Mutating a minibinder against a Bacillota phosphoesterase

A cysteine on a β-strand, with a leucine on either side of it along the strand and several charged residues nearby, is the most distinctive residue of this site. The target is a phosphoesterase from Bacillota, possibly one domain of a larger protein, and the binder had 77 residues.

Target sequence: MKILVLSDSHGNIDNMIRAVERESPRAIFHLGDCWGDGQRLHERFPEIPFEQVPGNCDFLSREAAERLVCLEDKRILLCHGHTYGVKQSLIAAGYAAEEQNLDVFLFGHTHRPLVDMRGKTLFLNPGSIGDYAHSFYGVLTISGGRADARTVPLE

Starting binder: SLLDEVKRFVRDELLPALQRAFGRRALIVPSVREDDDGDVWLIVNIYPSPRERIRLTFVFPADDGSVTLTIERTTVQ

This is the structural model for those sequences.
């Protein structure tokens, strides 16, 4: 099962559309910055399950800052990352992953693509889909009791 | 706090039960939020298939023990 992971779109809907068309995902997760961009993407692909969380640019949002997702017995956290101070370190995120028994931790905010195993938890930052020179997205694959991730430059 | 209690309920009880009821291929996406009155909102989007969504909305009130549940089903053409 393939999940497209997008973050930090900052108004670039066209880049997100290209990513969806390229990957043909089972579901789309948008990790914030900005919520309105995600709404526009979902309007374009209403047949694809779509979930999002607010970023730091969504300061008036009443939406939950994070979501715990369950798929194939995998526990996946969706957040933007600003609430865990991910620009400074992954220490707080690491404690949260351990405390919640997470299999996957999805975050953005840094605009830096990352795939890393920390303990039993797979950390994925898709990078920024909205950056002009260096746009990235993430692909999370859950199959056969495994979670695998990759980051993909849009070009 | 009530928010922390609901988050633990989702993690330890609700998600495992929903995954068992809907199967391993269902995508289950909860969110938990506290409002200004201290009430806790639990919204669960369940996707048994790509074109079907079941939304559960629980409201846990801050001041009494009555929990409300709303169930909505949506099919995408």
């Amino acid at each position: 099962m393939k999940i497209l992971v997008l973050s930090d779109s900052h108004g670039n809907i066209d880049n997100m559309i290209r990513a969806v068309e390229r990957e043909s995902p089972r579901a789309i997760f948008h990790l914030g910055d900005c919520w309105g961009d995600g709404q526009r993407l979902h309007e374009r692909f209403p047949e694809i399950p779509f979930e999002q969380v607010p970023g730091n640019c969504d300061f008036l949002s009443r939406e939950a800052a994070e979501r715990l997702v369950c798929l194939e017995d995998k526990r996946i956290l969706l957040c933007h990352g600003h609430t865990y101070g991910v620009k400074q370190s992954l220490i707080a995120a690491g404690y949260a992953a351990e405390e919640q028994n997470l299999d996957v931790f999805l975050f953005g905010h840094t605009h830096r693509p990352l795939v890393d195993m920390r303990g039993k938890t797979l950390f994925l930052n898709p990078g920024s889909i909205g950056d002009y020179a260096h746009s990235f997205y993430g692909v999370l694959t859950i199959s056969g009791g495994r979670a695998d991730a990759r980051t993909v430059p849009l070009e | 706090s009530l928010l922390d209690e609901v988050k633990r309920f989702v993690r330890d009880e609700l998600l495992p039960a929903l995954q068992r009821a809907f199967g391993r291929r269902a995508l289950i996406v909860p969110s938990v939020r506290e409002d200004d009155d201290g009430d806790v909102w639990l919204i669960v989007n369940i996707y048994p298939s790509p074109r079907e969504r079941i939304r559960l909305t629980f409201v846990f009130p801050a001041d009494d023990g009555s929990v409300t549940l709303t169930i909505e089903r949506t099919t995408v053409q």

All structures and binding changes here were predicted by computer, and none was observed experimentally.

In the starting model, the binder's first strand ran along target residues R67 to L71, with a backbone hydrogen bond between binder I28 and target C70. Its first helix lay over target L68 and C70, and its second strand reached target P49 and E51. Each variant was made from the running best and compared with it.

1. I to E at position 43 was expected to improve binding. On the binder's second strand, isoleucine had made no steady contact with the target. Glutamate formed a salt bridge with target R67, and binder S31 gained a hydrogen bond to the same arginine. Giving that positive charge an acidic partner probably explained the gain. This variant became the running best.

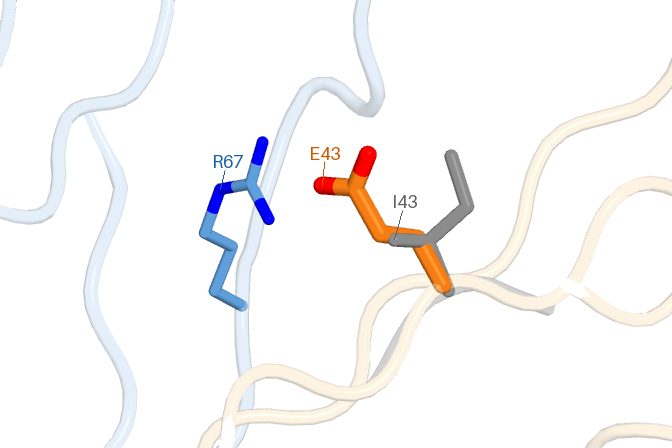
I to E at binder position 43 beside target R67, with the old side chain in gray, the new one in orange and target residues in blue. These views use one predicted model apiece and draw its polar contacts as dashes; the discussion ignores those that don't recur across predictions.

2. For L to K at positions 15 and 27 together, predicted target engagement was far below the running best. L15, in the first helix, had rested on target C70, and L27, in the first strand, on target F29 and L71. The variant could not be placed reliably on the target. Charges probably suited these nonpolar surfaces poorly, though the blame could not be divided between them.

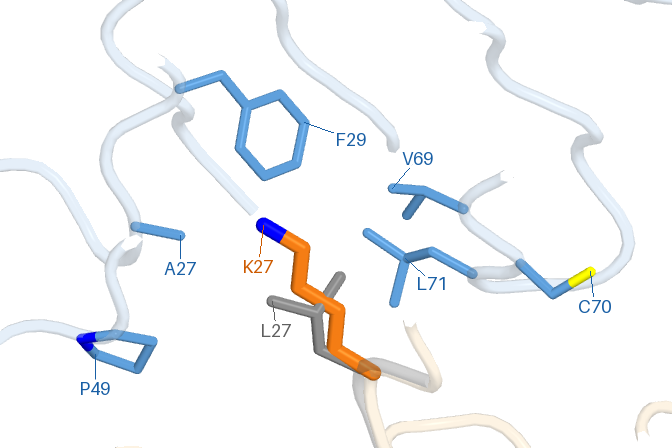
L to K at position 27, overlaid on the earlier design's pose, with target F29, V69, C70 and L71.

3. The predicted outcome of V to I at position 76 was a large loss of binding. This loop valine near the binder's C-terminus had lain against target P46 and E47. With isoleucine, no trustworthy complex emerged. The contacts did not explain why one extra carbon should cost so much.

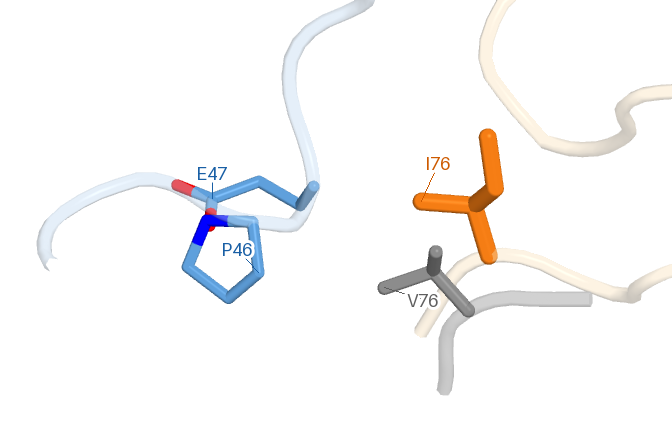
V to I at position 76, with target P46 and E47.

4. A to P at position 26 was expected to weaken binding greatly. The alanine, in the loop leading into the first strand, had only grazed target C70 and L71, and the proline variant's placement was uncertain. Proline restricts the backbone and lacks an amide hydrogen, so it may have disturbed the approach to the strand.

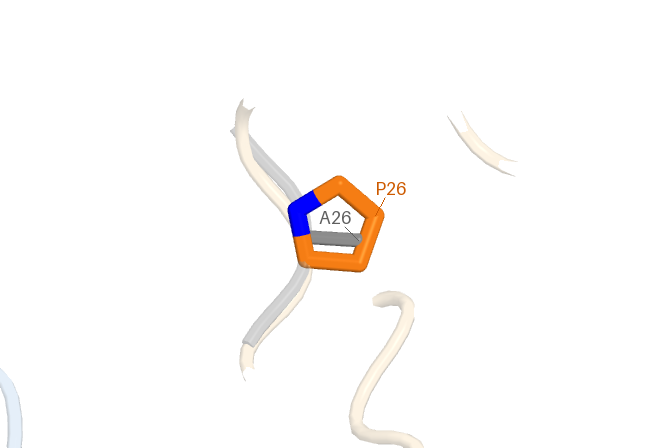
A to P at position 26, with no target residue near enough to be drawn.

5. With D to Y at position 36, modelled engagement stayed comparable to the running best. The loop aspartate had formed a salt bridge with target R62, and tyrosine leaned against that arginine instead. Aromatic rings pair well with arginine, so one contact may have replaced the other. The aspartate was kept.

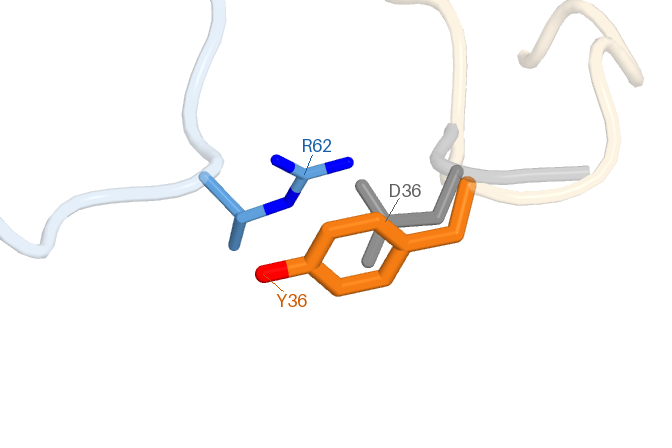
D to Y at position 36, with target R62.

6. The computed outcome of R to W at position 51 was a loss of binding. The loop arginine had just brushed target E47, whereas tryptophan found no lasting contact, and binder R24 stopped packing against target D73. Removing a positive charge near a glutamate may have mattered, but such faint contacts were thin evidence.

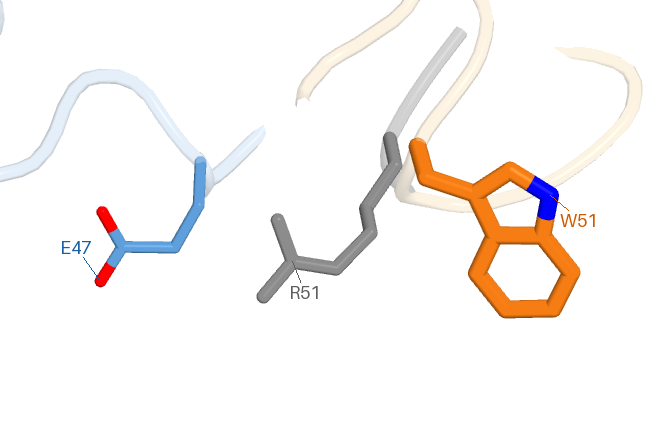
R to W at position 51, with target E47.

7. R to N at position 24 with A to G at position 26 was expected to weaken binding sharply. In this loop, R24 had made a backbone hydrogen bond with target E72 and a salt bridge with target D73, while A26 hardly reached the target. No dependable binding arrangement was found. Asparagine removed a charge and glycine added flexibility, and either or both could have been responsible.

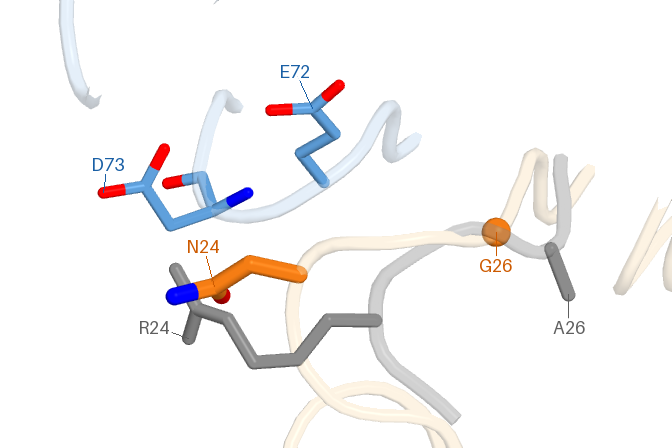
R to N at position 24 and A to G at position 26, with target E72 and D73.

8. For I to L at position 28, predicted engagement fell far below the running best. I28 had tied the first strand to target C70 through a backbone hydrogen bond, and the leucine variant had no convincing position on the target. Leucine can make the same bond, so the contacts gave no direct explanation. Isoleucine's β-branching favors strands and may have helped hold this one in shape.

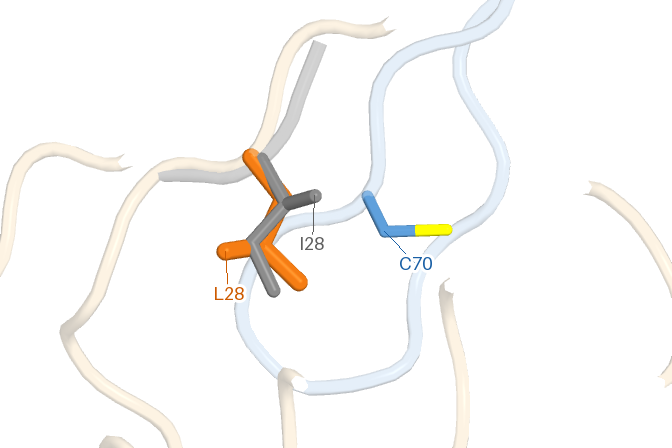
I to L at position 28, with target C70.

9. The modelled outcome of R to Y at position 11 with R to F at position 25 was no real change in binding. Both arginines had touched the target only lightly. Y11, on the helix, settled against target L68 and R75 and hydrogen-bonded to target Q100, while F25, in the loop, met target E72. However, binder R24 lost its packing and salt bridge with target D73. Gains and losses may have cancelled, and neither mutation was kept.

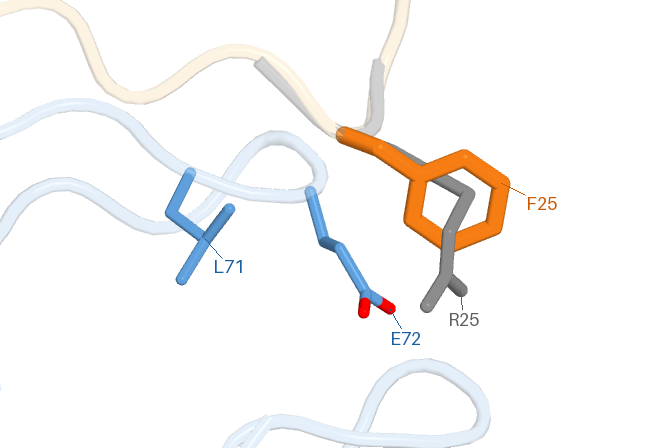
R to F at position 25, with target L71 and E72.

10. Q to E at position 19 was expected to improve binding. The helix glutamine had skimmed target C70 and D73, and glutamate skimmed target C70 and R75. A negative charge near that arginine may have helped, but no salt bridge formed. Elsewhere, binder E43 came close to the like-charged target E63, and binder R24 lost its packing on target D73, so the contacts did not clearly explain the gain. This became the running best.

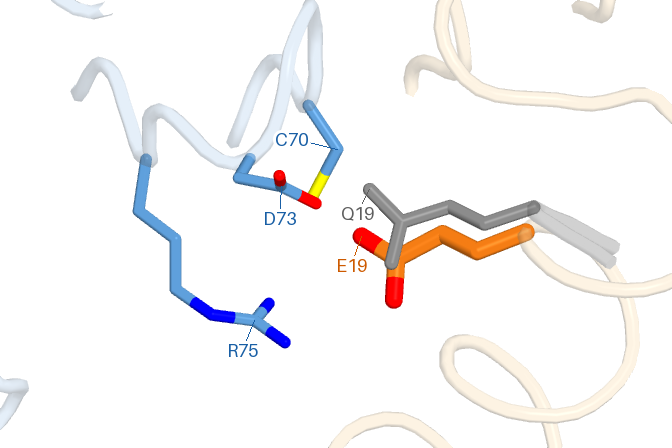
Q to E at position 19, with target C70, D73 and R75.

11. With R to K at position 25, computed engagement was comparable to the running best. The loop arginine had made glancing contact with target M1, R26 and L71, and lysine did so with M1 and L71. Keeping the charge at such a loosely engaged position apparently changed little. The running best stayed as it was.

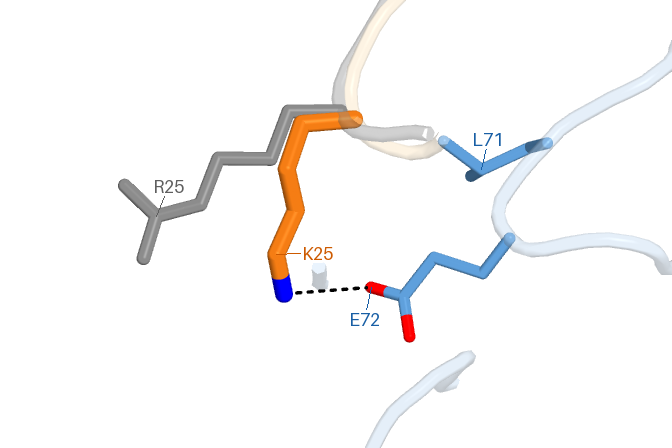
R to K at position 25, with target L71 and E72.

12. The predicted outcome of R to K at position 25 with P to A at position 30 was a large gain in binding. K25 again scarcely touched the target, and since it had been neutral alone, the gain probably came from position 30 in the first strand. Alanine kept proline's backbone hydrogen bond with target L68 but gave up its packing there. Binder L15 now packed against L68, while binder R11 and E19 gained hydrogen bonds with target R75 and the backbone of D73, respectively. Binder L27 lost contact with target V69, and S31 lost its bond to target R67. Removing proline may have relaxed the strand and let the helix sit closer. Both mutations entered the running best.

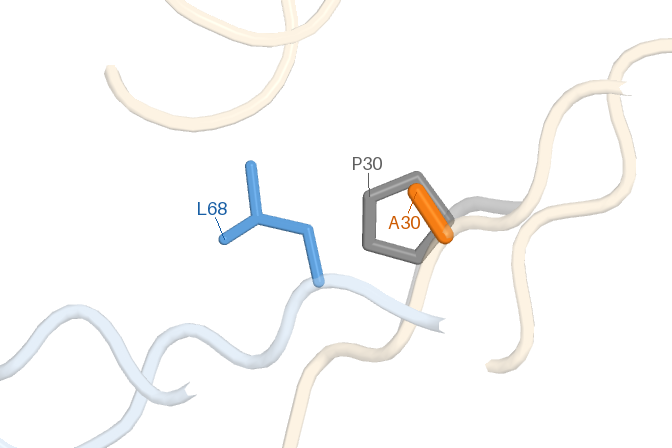
P to A at position 30, with target L68.

13. V to Q at position 29 was expected to weaken binding. This first-strand valine had nestled against target E51, R67 and V69. Glutamine kept those contacts and added a hydrogen bond to R67, so lost contacts did not explain the result. A compact, nonpolar, strand-favoring residue probably fitted better than a longer polar one.

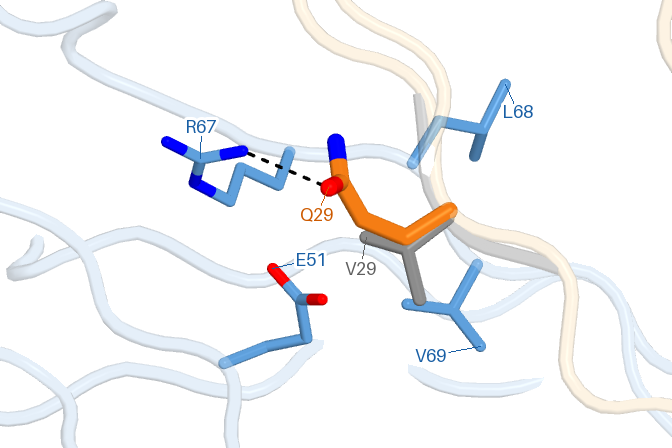
V to Q at position 29, with target E51, R67, L68 and V69.

14. For Y to K at position 47, predicted engagement was reduced relative to the running best. On the second strand, tyrosine had packed against target P49 and E51 and hydrogen-bonded to E51 and the backbone of target F50. Lysine kept the bond to F50 and formed a salt bridge with E51, but lost the packing. Binder N45 also lost its hydrogen bond to E51, and binder L27 and R33 lost packing on target F29 and E63, respectively. The charge pair apparently could not replace the ring.

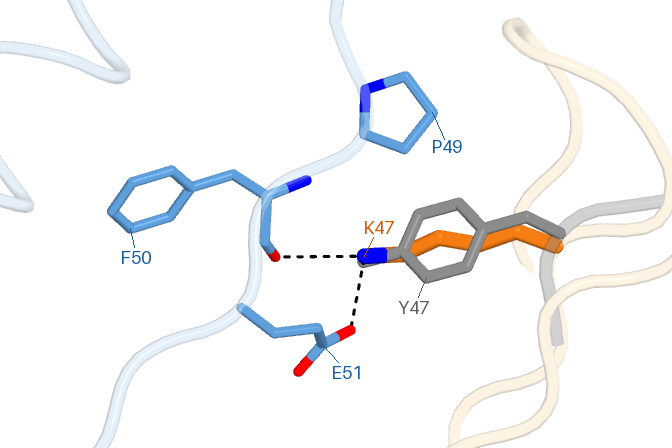
Y to K at position 47, with target P49, F50 and E51.

15. The computed outcome of R to K at position 24 was no real change in binding. Lysine preserved the loop's backbone hydrogen bond with target E72 and salt bridge with target D73, and added packing on D73. Either basic residue seemed to serve, and arginine stayed.

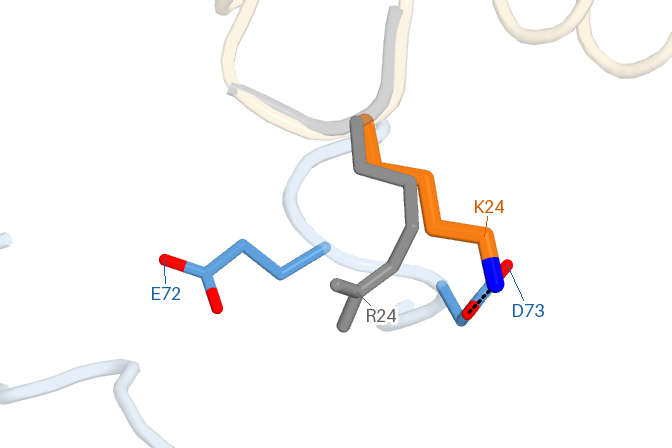
R to K at position 24, with target E72 and D73.

16. S to G at position 31 was expected to leave binding as it was. The first-strand serine had rested on target R67, while glycine only brushed target A64, E66 and R67. Binder E19 gained a salt bridge with target R75 as binder R11 lost its hydrogen bond there. The serine side chain seemed dispensable, but the mutation was not adopted.

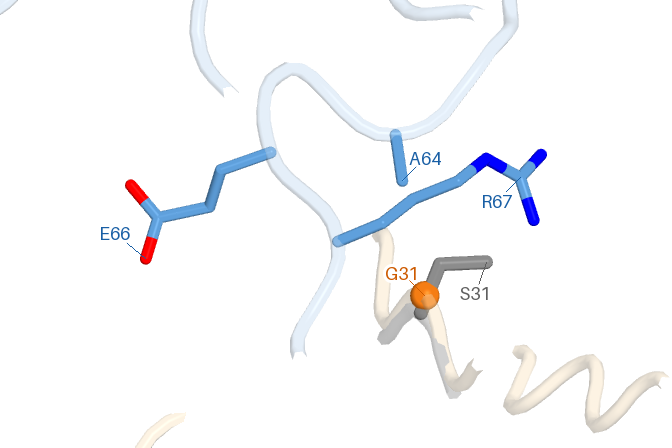
S to G at position 31, with target A64, E66 and R67.

17. With R to K at position 24 and S to G at position 31 combined, modelled engagement remained comparable to the running best. K24 again held target E72 and D73, and G31 again made little contact around target R67. Two individually neutral mutations stayed neutral together, and neither was carried forward.

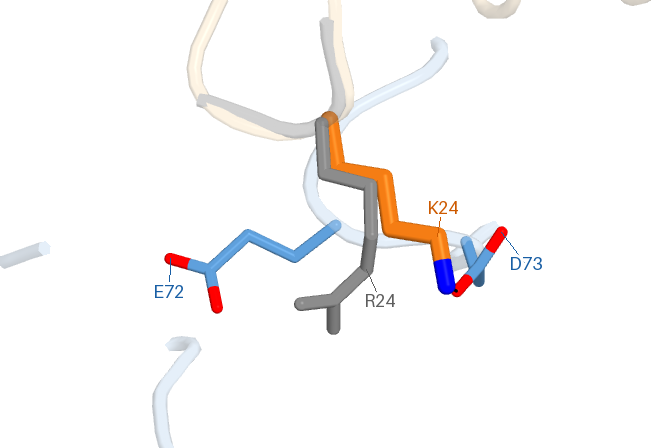
R to K at position 24 in the double variant, with target E72 and D73.

18. The predicted outcome of V to Y at position 76 was no real change in binding. Tyrosine lay against target P46 and E47 just as valine had. Because this much larger residue was tolerated, size alone could not explain the earlier isoleucine result. Valine was retained.

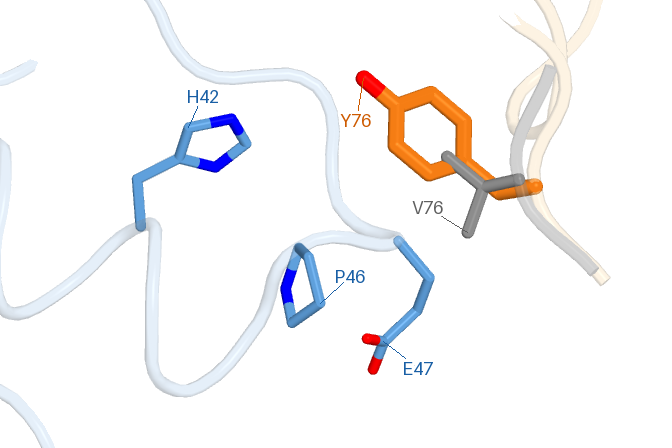
V to Y at position 76, with target H42, P46 and E47.

19. R to N at position 11 with V to F at position 29 was expected to weaken binding greatly. On the helix, N11 still packed on target L68 and hydrogen-bonded to target R75, much as arginine had. On the strand, phenylalanine kept valine's contacts with target E51 and V69, lost target R67 and reached the target's F29. Binder L27 shifted from that target phenylalanine to target M1. The bulky ring may have crowded L27 out, but neither mutation was tested alone.

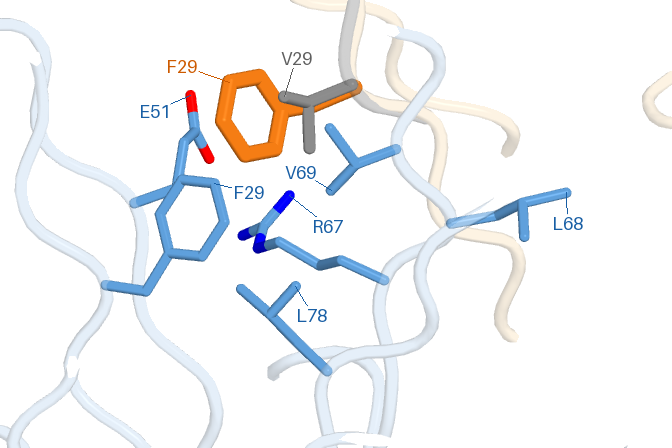
V to F at binder position 29, with target F29, E51, R67 and V69.

The best design overall was variant 12, with a confidently modelled interface and far better predicted binding than the start. It carried Q to E at position 19, R to K at 25, P to A at 30 and I to E at 43.

Final binder: SLLDEVKRFVRDELLPALERAFGRKALIVASVREDDDGDVWLEVNIYPSPRERIRLTFVFPADDGSVTLTIERTTVQ

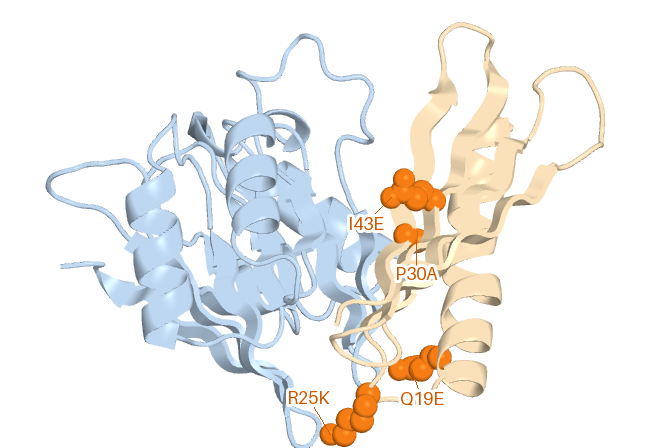
The final complex, with the target in pale blue, the binder in pale orange and side chains that differ from the start as orange spheres.

For this target, the predictions favored a binder strand paired with target L68 and C70, with isoleucine at position 28, a compact valine at 29 and alanine in place of proline at 30. They favored keeping leucines at 15 and 27 over target L68 and F29, and tyrosine at 47 against target P49 and E51. Around that core, they favored glutamate at 43 facing target R67 and, for less clear reasons, at 19. Arginine or lysine suited position 24 beside target D73, while positions 11, 25, 31 and 36 tolerated the occasional substitution.

The predictions argued against lysines at 15 and 27 together, proline at 26, leucine at 28, glutamine at 29, lysine at 47, tryptophan at 51 and isoleucine at 76. They also disfavored asparagine at 24 with glycine at 26, and asparagine at 11 with phenylalanine at 29. An added hydrogen bond or salt bridge was not enough when it came at the apparent expense of strand fit or ring packing.